The target is a bacterial DUF3090 family protein, with this sequence: MAPFNIDLNPVTFITVDAIGQPGERVFYLQGRSHDQVVTLLVEKYQIQTLALAIENLMMELQEKIAGLSEASPSYDENEMILDPPLDPLFRVGELSLGYQPDDDKLVLIANEVPTMMTESEDELSEVRFWCTRSQLWAMGRWGIELASRGRPVWPSTGEPILPPGEFSPKNNGHKTTP

The starting design is a 64-residue minibinder: SIIYLYFLLTYNKNTGKIFVDQFAGKTPKEAKRKAKKDGKKVRKEAKKKGIKIIQYFLGEDDVN

Predicted starting complex, target first:
């Protein structure tokens, strides 16, 4: 009943994964700190949007901050496995990212989806996952691979689900008038 | 201090390309507000030009 307000700092492990048969897979986001494991329910499109946001962020940081250490998106699929038992705390409604320049650390912020029973934002849970650039980048790259094992288009429209070969980190033209 | 970030992803149905715009704020809510405001401008401009788009905001579960 009481909302969760959890800060995993730092995560030793963060991943996404799916359980179930094709077309009926349930997706999870999981992070582990020294003393706890947090598992959240997510949707495939949330993983895909997060992965592209992370790619954009990595490009922006490299461009704007001189002298950043090398980060790697490399992952071993066998190390991306969820740590059982899977007791999700809540279903994610919103994700956001934060960057701490002093420590070169990222925070992935997951907020509970509101329901018809929700009366205020104070009732919604939040989890913060403090990660390295490599951890988050690798999770994003794995998430895209994971999502590609299902249908590559939106079921209702047939529209592509964020095709990987056409990513652009910035909109080069102004879409609004001054 | 922490720089909070939010993202607007725009799929251009005419070209098949996805563009990502990043927004920064002193709070997550401020970054999101900037992204939503820019999203309105993008929709208006696309409509004026007859460009069909789909917008995605970071992590929201309603994309259509």
């Amino acid at each position: 009943m009481a909302p969760f307000n959890i800060d995993l700092n730092p995560v030793t492990f963060i991943t996404v994964d799916a359980i179930g048969q094709p077309g009926e897979r349930v997706f999870y986001l999981q992070g582990r700190s020294h003393d706890q494991v947090v598992t959240l329910l997510v949707e495939k499109y949330q993983i895909q949007t997060l992965a592209l946001a992370i790619e954009n962020l990595m490009m922006e940081l490299q461009e704007k901050i001189a002298g950043l250490s090398e980060a790697s998106p490399s992952y071993d699929e066998n190390e991306m496995i969820l740590d059982p038992p899977l007791d999700p705390l809540f279903r994610v409604g919103e994700l956001s990212l934060g960057y701490q320049p002093d420590d070169d650390k990222l925070v992935l912020i997951a907020n509970e989806v509101p329901t018809m029973m929700t009366e205020s934002e104070d009732e919604l849970s939040e989890v913060r996952f403090w990660c390295t650039r490599s951890q988050l980048w690798a999770m994003g790259r794995w998430g895209i691979e994971l999502a590609s094992r299902g249908r590559p288009v939106w079921p209702s429209t047939g529209e592509p689900i964020l095709p990987p070969g056409e990513f652009s980190p910035k909109n080069n033209g102004h879409k609004t008038t001054p | 201090s922490i720089i909070y970030l939010y993202f607007l992803l725009t799929y251009n149905k005419n070209t098949g390309k996805i563009f990502v715009d990043q927004f920064a704020g002193k709070t997550p809510k401020e970054a999101k507000r900037k992204a939503k405001k820019d999203g309105k401008k993008v929709r208006k401009e696309a409509k004026k030009k007859g460009i069909k788009i789909i917008q995605y905001f970071l992590g929201e579960d309603d994309v259509n």

Every structure and binding outcome here is a computed prediction, not a measurement.

If the binder had serine in place of Val20 and phenylalanine in place of Leu58, would binding suffer? Val20 rests against the target's Asn56 and Phe167 and pairs backbones with Lys170, while Leu58 nestles against target Leu50, Leu95 and Ser96. Yes, predicted binding suffers badly, and the starting design remains the reference, the best so far. The variant has no reliable placement. Lost hydrophobic contact or crowding by the ring could each be responsible.

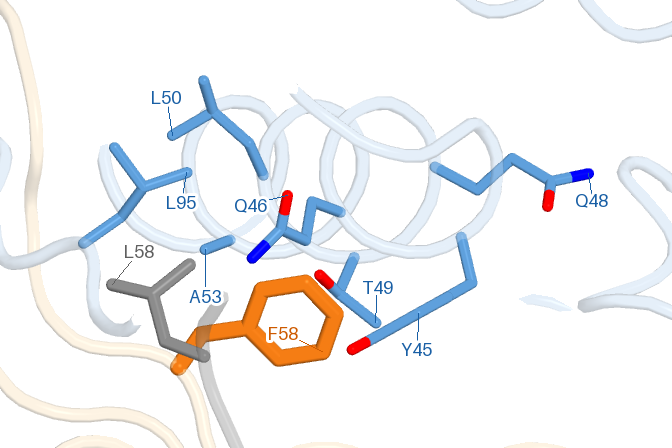
Phenylalanine (orange) in place of binder Leu58 (gray), overlaid on the reference pose, with target residues including Thr49, Leu50 and Leu95 in blue. Throughout, dashed lines are the polar contacts of just the one model drawn; the text follows the consensus of the predictions, so the two can differ.

How does a binder with tryptophan in place of Leu58 and tyrosine in place of Glu60 compare with the reference? Leu58 sits against the target's Leu50 and Leu95. Glu60 makes a backbone hydrogen bond to target Tyr45 and lies near the like charge of Glu94. The variant falls far short in predicted affinity. Its contacts are uncertain, but two bulky rings may cost more than removing a charge repulsion gains.

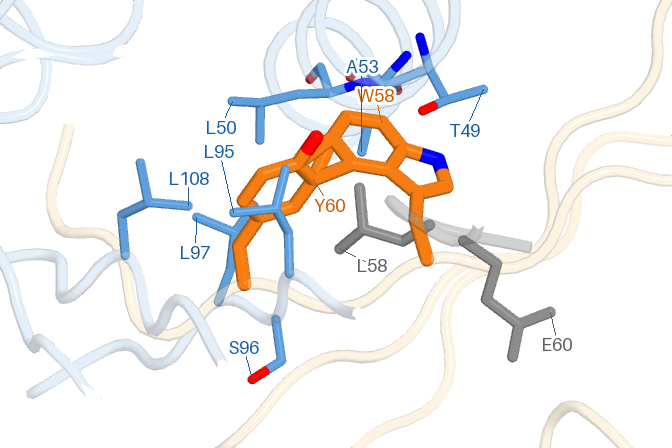
Tryptophan and tyrosine in place of binder Leu58 and Glu60, overlaid on the reference pose near target Gln46, Leu50 and Leu95.

Suppose the binder had aspartate in place of Thr10 and tryptophan in place of Gly59. Would it become a poorer binder? Thr10 has no consistent target contact, whereas the Gly59 backbone hydrogen-bonds to target Gln46 and Thr49. Yes, it is predicted to be a far poorer one. No dependable pose emerges. The loop may need glycine's small size, though this pair cannot settle that.

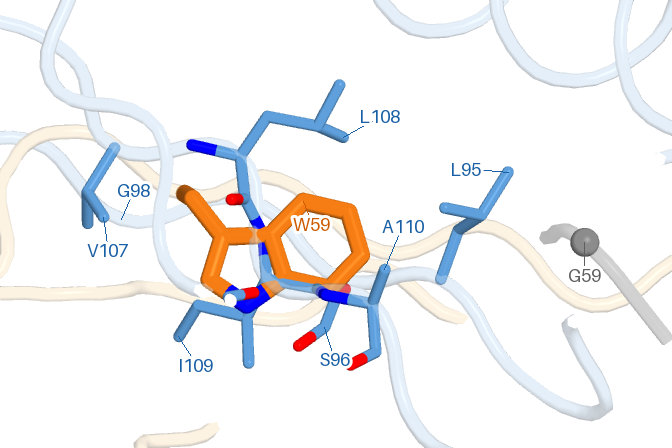
Tryptophan in place of binder Gly59, overlaid on the reference pose, with target Leu95, Ser96 and Ile109.

Would binding suffer with histidine in place of Thr15 and tryptophan in place of Val42? These binder residues sit in a loop and the helix respectively, and neither steadily touches the target. Yes, modelled binding drops sharply, leaving no trustworthy pose. The interface contacts do not explain the loss.

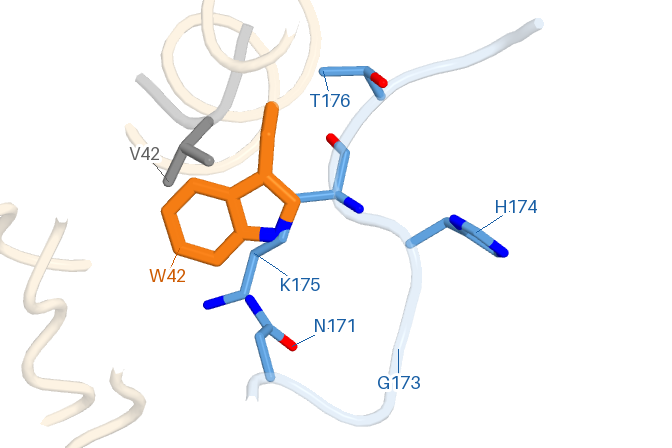
Tryptophan in place of binder Val42, overlaid on the reference pose, with target Asn171, His174 and Lys175.

How does arginine in place of both Leu9 and Glu60 measure up? Leu9, on the binder's first strand, touches target Leu52, and Glu60 bonds through its backbone to target Tyr45. Predicted affinity lands far below the reference. The binder cannot be placed with confidence. A positive charge might suit the target's Glu94, but one beside its Leu52 plausibly spoils a hydrophobic contact.

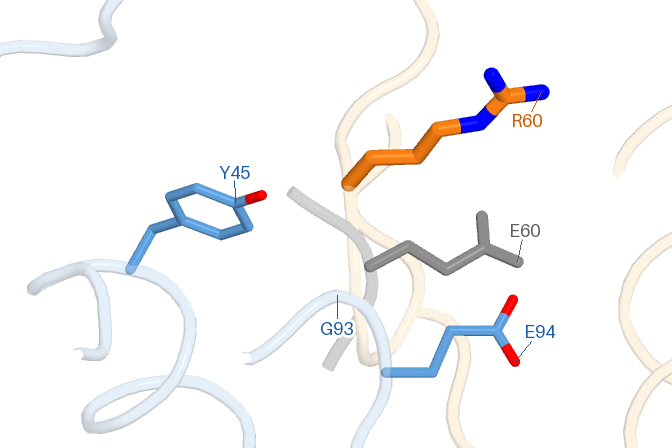
Arginine in place of binder Glu60, with target Tyr45, Gly93 and Glu94.

Suppose there were glutamate in place of Val20 and alanine in place of Glu45. Would the binder be poorer? Val20, on its second strand, meets target Asn56 and Phe167, while Glu45, on its helix, only grazes target Thr177. Yes, much poorer, according to the prediction. There is no clear pose to inspect, but burying a charge against an aromatic ring seems the likelier problem.

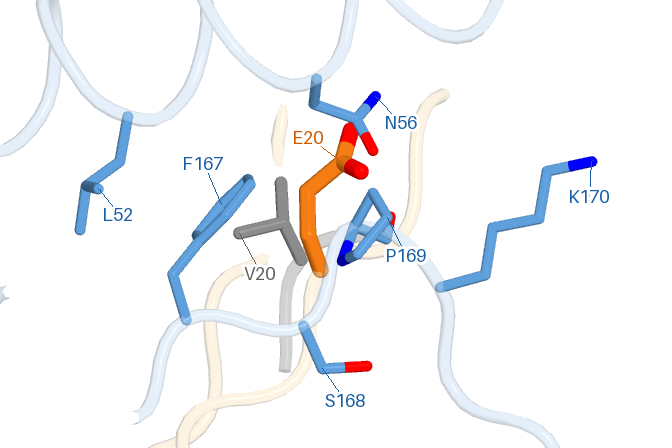
Glutamate in place of binder Val20, overlaid on the reference pose near target Asn56, Phe167 and Lys170.

If the binder carried leucine in place of Val20 and serine in place of Gly59, would binding suffer? The valine leans on target Asn56 and Phe167, and the glycine bonds to target Gln46 and Thr49. Yes, computed binding suffers heavily. Modest as both mutations look, the complex is left unresolved. Each adds bulk, perhaps where there is little room.

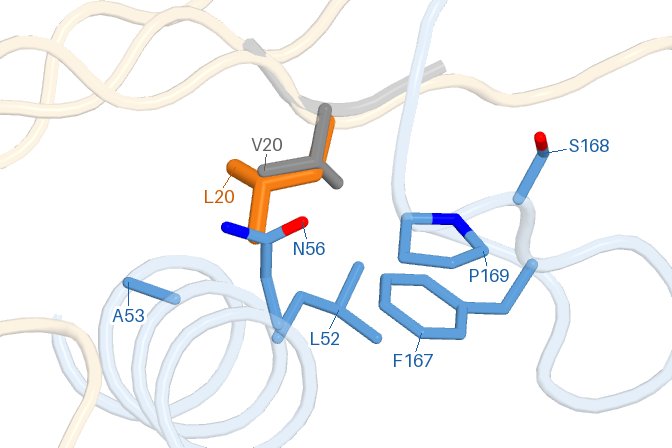
Leucine in place of binder Val20, overlaid on the reference pose near target Leu52, Asn56 and Phe167.

How does leucine in place of Val20 fare when paired with serine in place of Tyr4? Besides the valine's contacts, this round alters a ring on the binder's first strand that lies against target Ile109. It too falls far short of the reference in predicted affinity, with no convincing pose. Losing the ring may matter. Leucine also favors strands less than valine does, but neither effect is isolated.

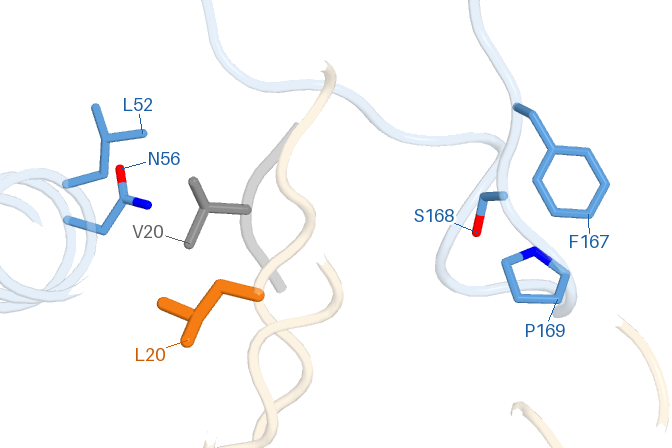
Leucine in place of binder Val20, with target Leu52, Asn56 and Phe167.

Suppose the binder had phenylalanine in place of Leu5 and proline in place of Asp61. Would its predicted binding be poorer? Leu5, on the first strand, touches target Leu57 and Leu97 and pairs backbones with the latter. Asp61, in the tail loop, makes a backbone hydrogen bond to target Tyr45. No, it is predicted to bind better, and both mutations enter the reference.

Phe5 keeps the backbone pairing and the contact with target Leu57, while Pro61 brushes target Tyr45, Gln46 and Gly93. Binder Ile2, Leu9 and Gln22 gain contacts with target Gln100, Thr49 and Leu57 respectively. Binder Ile18 loses its backbone bonds to target Glu166 and Ser168, and binder Tyr56 leaves target Leu162. The ring may fill its hydrophobic site better, or proline may steady the loop.

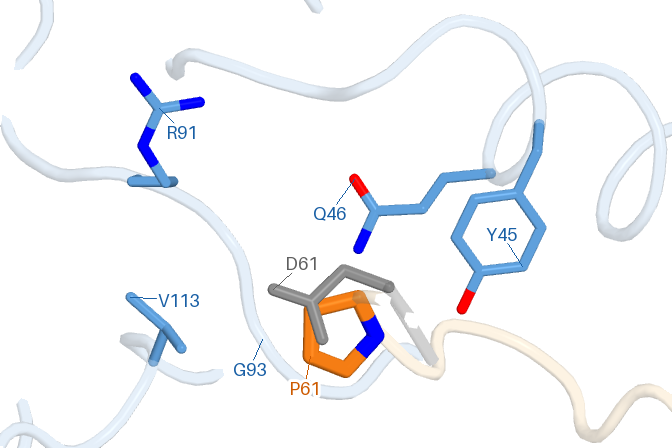
Proline in place of binder Asp61, with target Tyr45, Gln46 and Gly93.

Would binding suffer with isoleucine in place of Leu9 and threonine in place of Phe19? Binder Leu9 now touches target Thr49 and Leu52, while Phe19, on the binder's second strand, has no lasting contact. No, predicted binding actually improves, and this pair is carried forward too. The pose shifts, yet Ile9 keeps the same partners and Thr19 gains none. Both new residues branch at the beta carbon, which suits strands, so the benefit may lie in a firmer binder sheet.

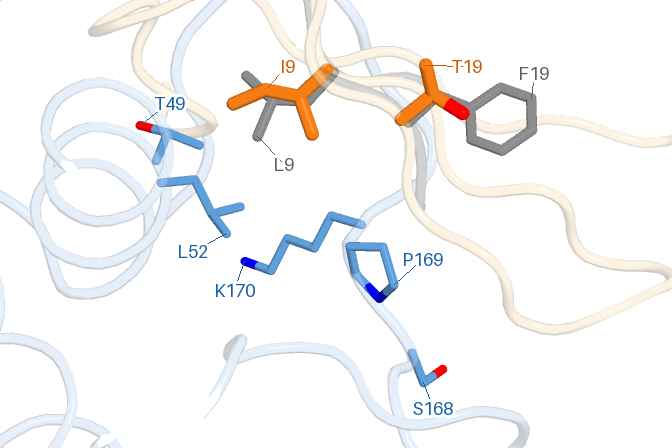
Isoleucine and threonine in place of binder Leu9 and Phe19, with target Thr49, Leu52 and Ser168.

How does a variant with tyrosine in place of Gly59 and aspartate in place of Pro61 compare? In this reference, the binder's Gly59 backbone bonds to target Gln46, and its Pro61 rests on target Gly93. The variant trails far behind in predicted affinity and finds no settled position. Restoring aspartate could loosen the loop, and tyrosine may not fit where glycine does.

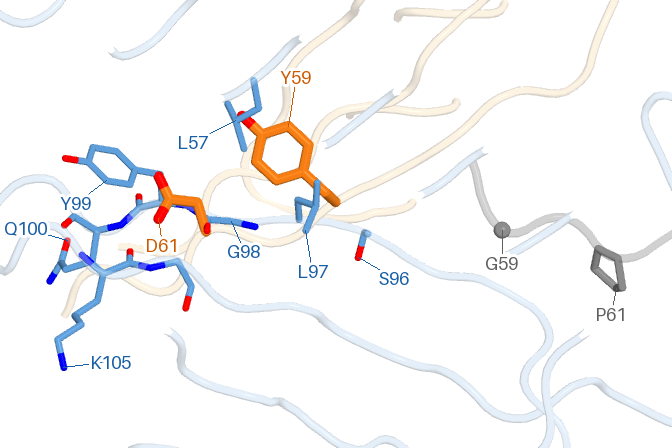
Tyrosine and aspartate in place of binder Gly59 and Pro61, overlaid on the reference pose, with target Ser96, Leu97 and Tyr99.

Suppose the only mutation were isoleucine in place of Gln22. Would the binder be poorer? This second-strand glutamine hydrogen-bonds to target Asn56 and Glu60 and touches Leu57 on the same helix. No, it is predicted to be about as good, and the reference keeps Gln22. Ile22 lies against target Asn56 and Glu60, and binder Phe7 picks up target Leu57. The added packing may offset the lost hydrogen bonds.

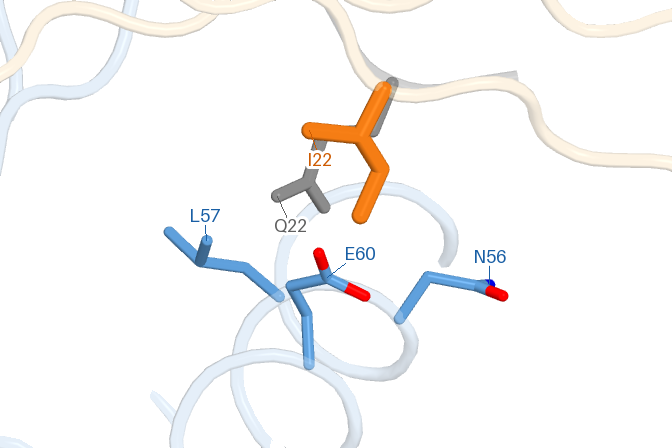
Isoleucine in place of binder Gln22, with target Asn56, Leu57 and Glu60.

If the binder had histidine in place of Ile2 and leucine in place of Gly59, would binding suffer? Ile2 contacts the target's Gly98, Gln100 and Trp130, and Gly59 holds its backbone bond to target Gln46. Yes, binding is expected to suffer severely. No reliable arrangement appears. Histidine is a more polar partner for the target's tryptophan, and leucine may crowd the loop.

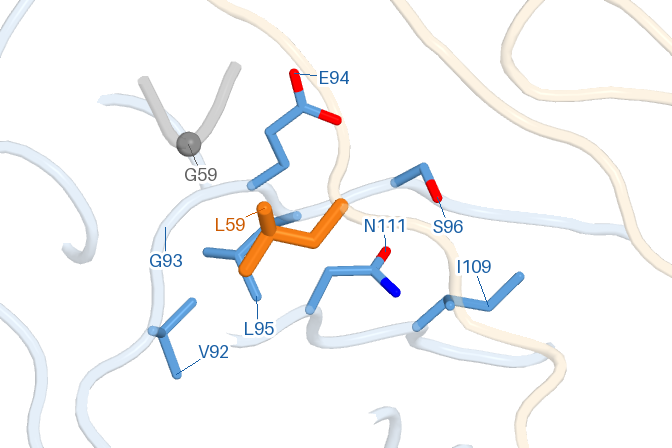
Leucine in place of binder Gly59, overlaid on the reference pose near target Gly93, Glu94 and Leu95.

How does methionine in place of Gly59, on its own, compare with the reference? This round isolates the binder glycine that bonds to target Gln46. It falls far short in predicted affinity. The binder moves, with Met59 bonding through its backbone to target Tyr45 instead and touching Glu94 and Leu95. Binder Leu58 loses target Leu97. A side chain here appears to displace the loop, which would fit the other Gly59 variants too.

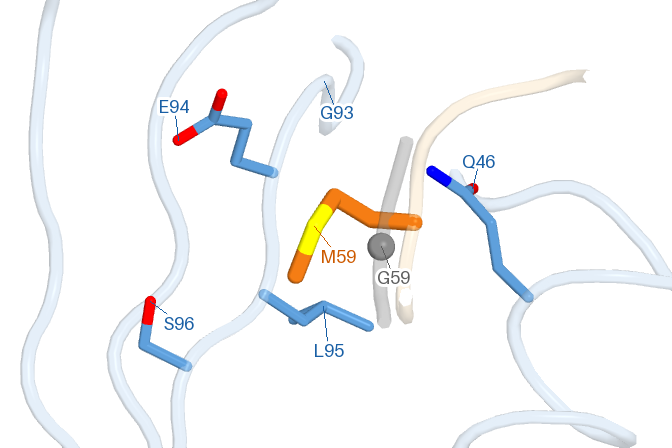
Methionine in place of binder Gly59, with target Gln46, Glu94 and Leu95.

Suppose there were glutamate in place of Val63, a binder tail residue with no steady partner in the reference. Would that make a poorer binder? No, predicted binding is about as good as before, and the reference stands. The pose adjusts and binder Leu58 gains target Ser96, but Glu63 also stays unattached. Its charge is probably accommodated by solvent.

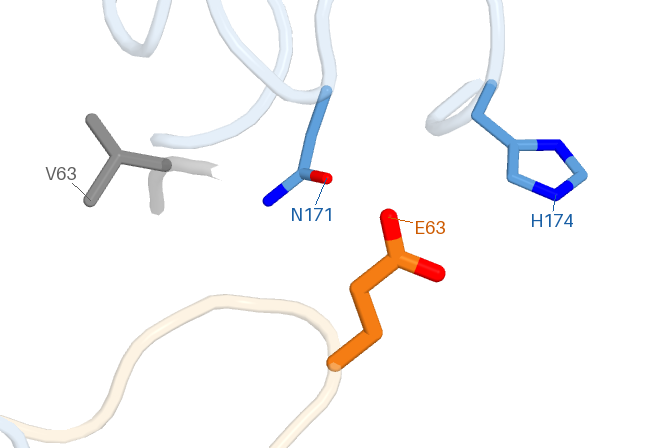
Glutamate in place of binder Val63, with the earlier binder overlaid on the new pose and target Asn171 and His174 shown.

Would binding suffer with aspartate in place of Ile9 and glutamate in place of Tyr11? On the binder's first strand, Ile9 presses against target Thr49 and Leu52, and Tyr11 skims target Gly165. Yes, predicted binding weakens, and neither mutation is kept. In a shifted pose, Asp9 hardly reaches the old partners and Glu11 has no regular contact. Binder Val20 gains target Leu52, and binder Leu58 trades target Leu97 for Ser96. A short, charged side chain likely covers the Leu52 patch poorly, though Glu11 may contribute.

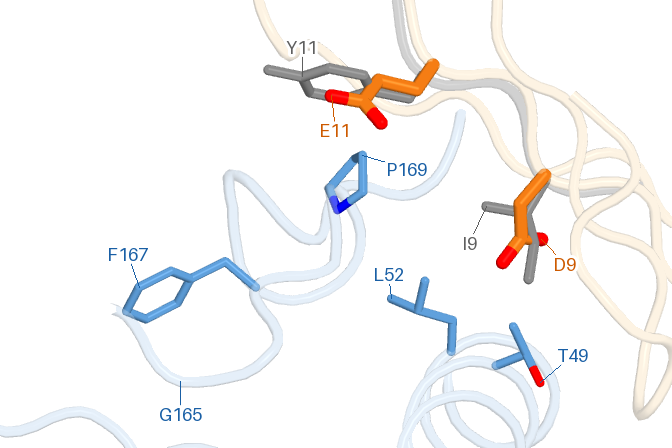
Aspartate and glutamate in place of binder Ile9 and Tyr11, with target Thr49, Leu52 and Gly165.

How does proline in place of Asp62 compare with the reference? This aspartate in the binder's tail only just reaches target Tyr45. The variant is predicted to outperform the reference, and replaces it. Pro62 has no steady contact itself, but the pose changes. Binder Gly59 gains a backbone bond to target Thr49, and binder Pro61 settles on target Tyr45. Binder Leu58 gains target Ser96 while giving up Thr49, Ala53 and Leu97. A second proline may stiffen the tail and so position its neighbors.

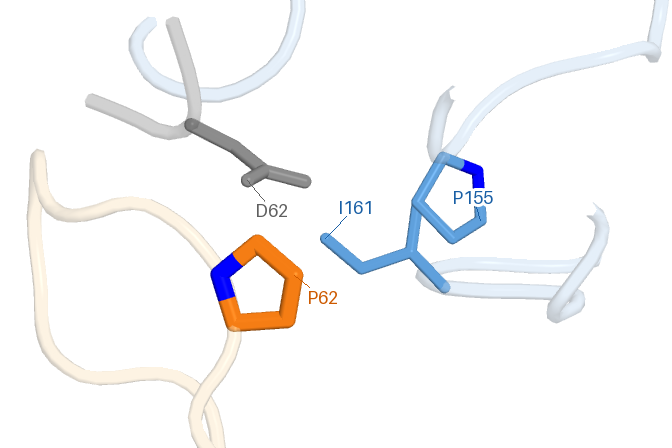
Proline in place of binder Asp62, with the earlier binder overlaid on the new pose and target Pro155 and Ile161 shown.

The best design overall differs from the start by carrying Phe5, Ile9, Thr19, Pro61 and Pro62. Its predicted binding is far better, and its interface is modelled with confidence.

Its sequence is: SIIYFYFLITYNKNTGKITVDQFAGKTPKEAKRKAKKDGKKVRKEAKKKGIKIIQYFLGEPPVN

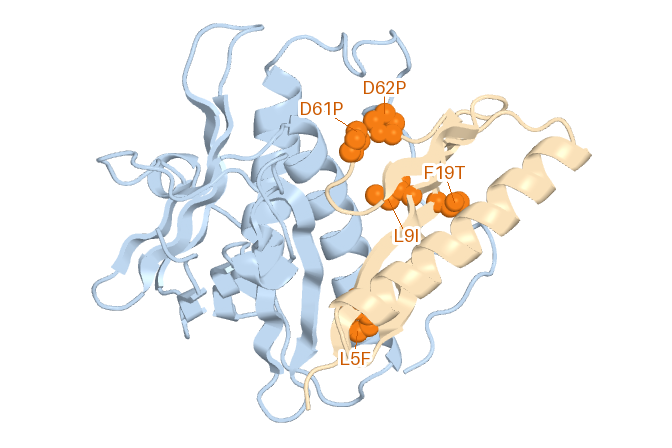
The whole final complex, with the target in pale blue, the binder in pale orange and side chains that differ from the start as orange spheres.

The predictions favor a binder whose first strand pairs with the target's sheet and presents hydrophobic side chains. Binder Ile3 and Phe5 make the backbone bonds, to target Tyr99 and Leu97. Binder Ile2 and Tyr4 cover target Trp130 and Ile109, while Phe5, Phe7 and Ile9 meet the target helix at Leu57, Ala53 and Leu52 respectively.

On the second strand, binder Ile18 pairs backbones with target Ser168, and compact Val20 fits against target Asn56 and Phe167. Binder position 22 accepts glutamine or isoleucine. On the helix, binder Lys29 and Lys32 form salt bridges with target Glu121 and Glu94, though no round tests them. In the binder's tail, the favored pattern is leucine at 58 against target Leu50 and Leu95, glycine at 59 bonding to target Gln46 and Thr49, and prolines at 61 and 62.

The clearest thing to avoid is a side chain at binder position 59, where methionine alone causes a large predicted loss. The predictions also disfavor charge at position 9, aromatic rings at 58, and serine, glutamate or leucine at 20, although those warnings rest entirely on paired mutations.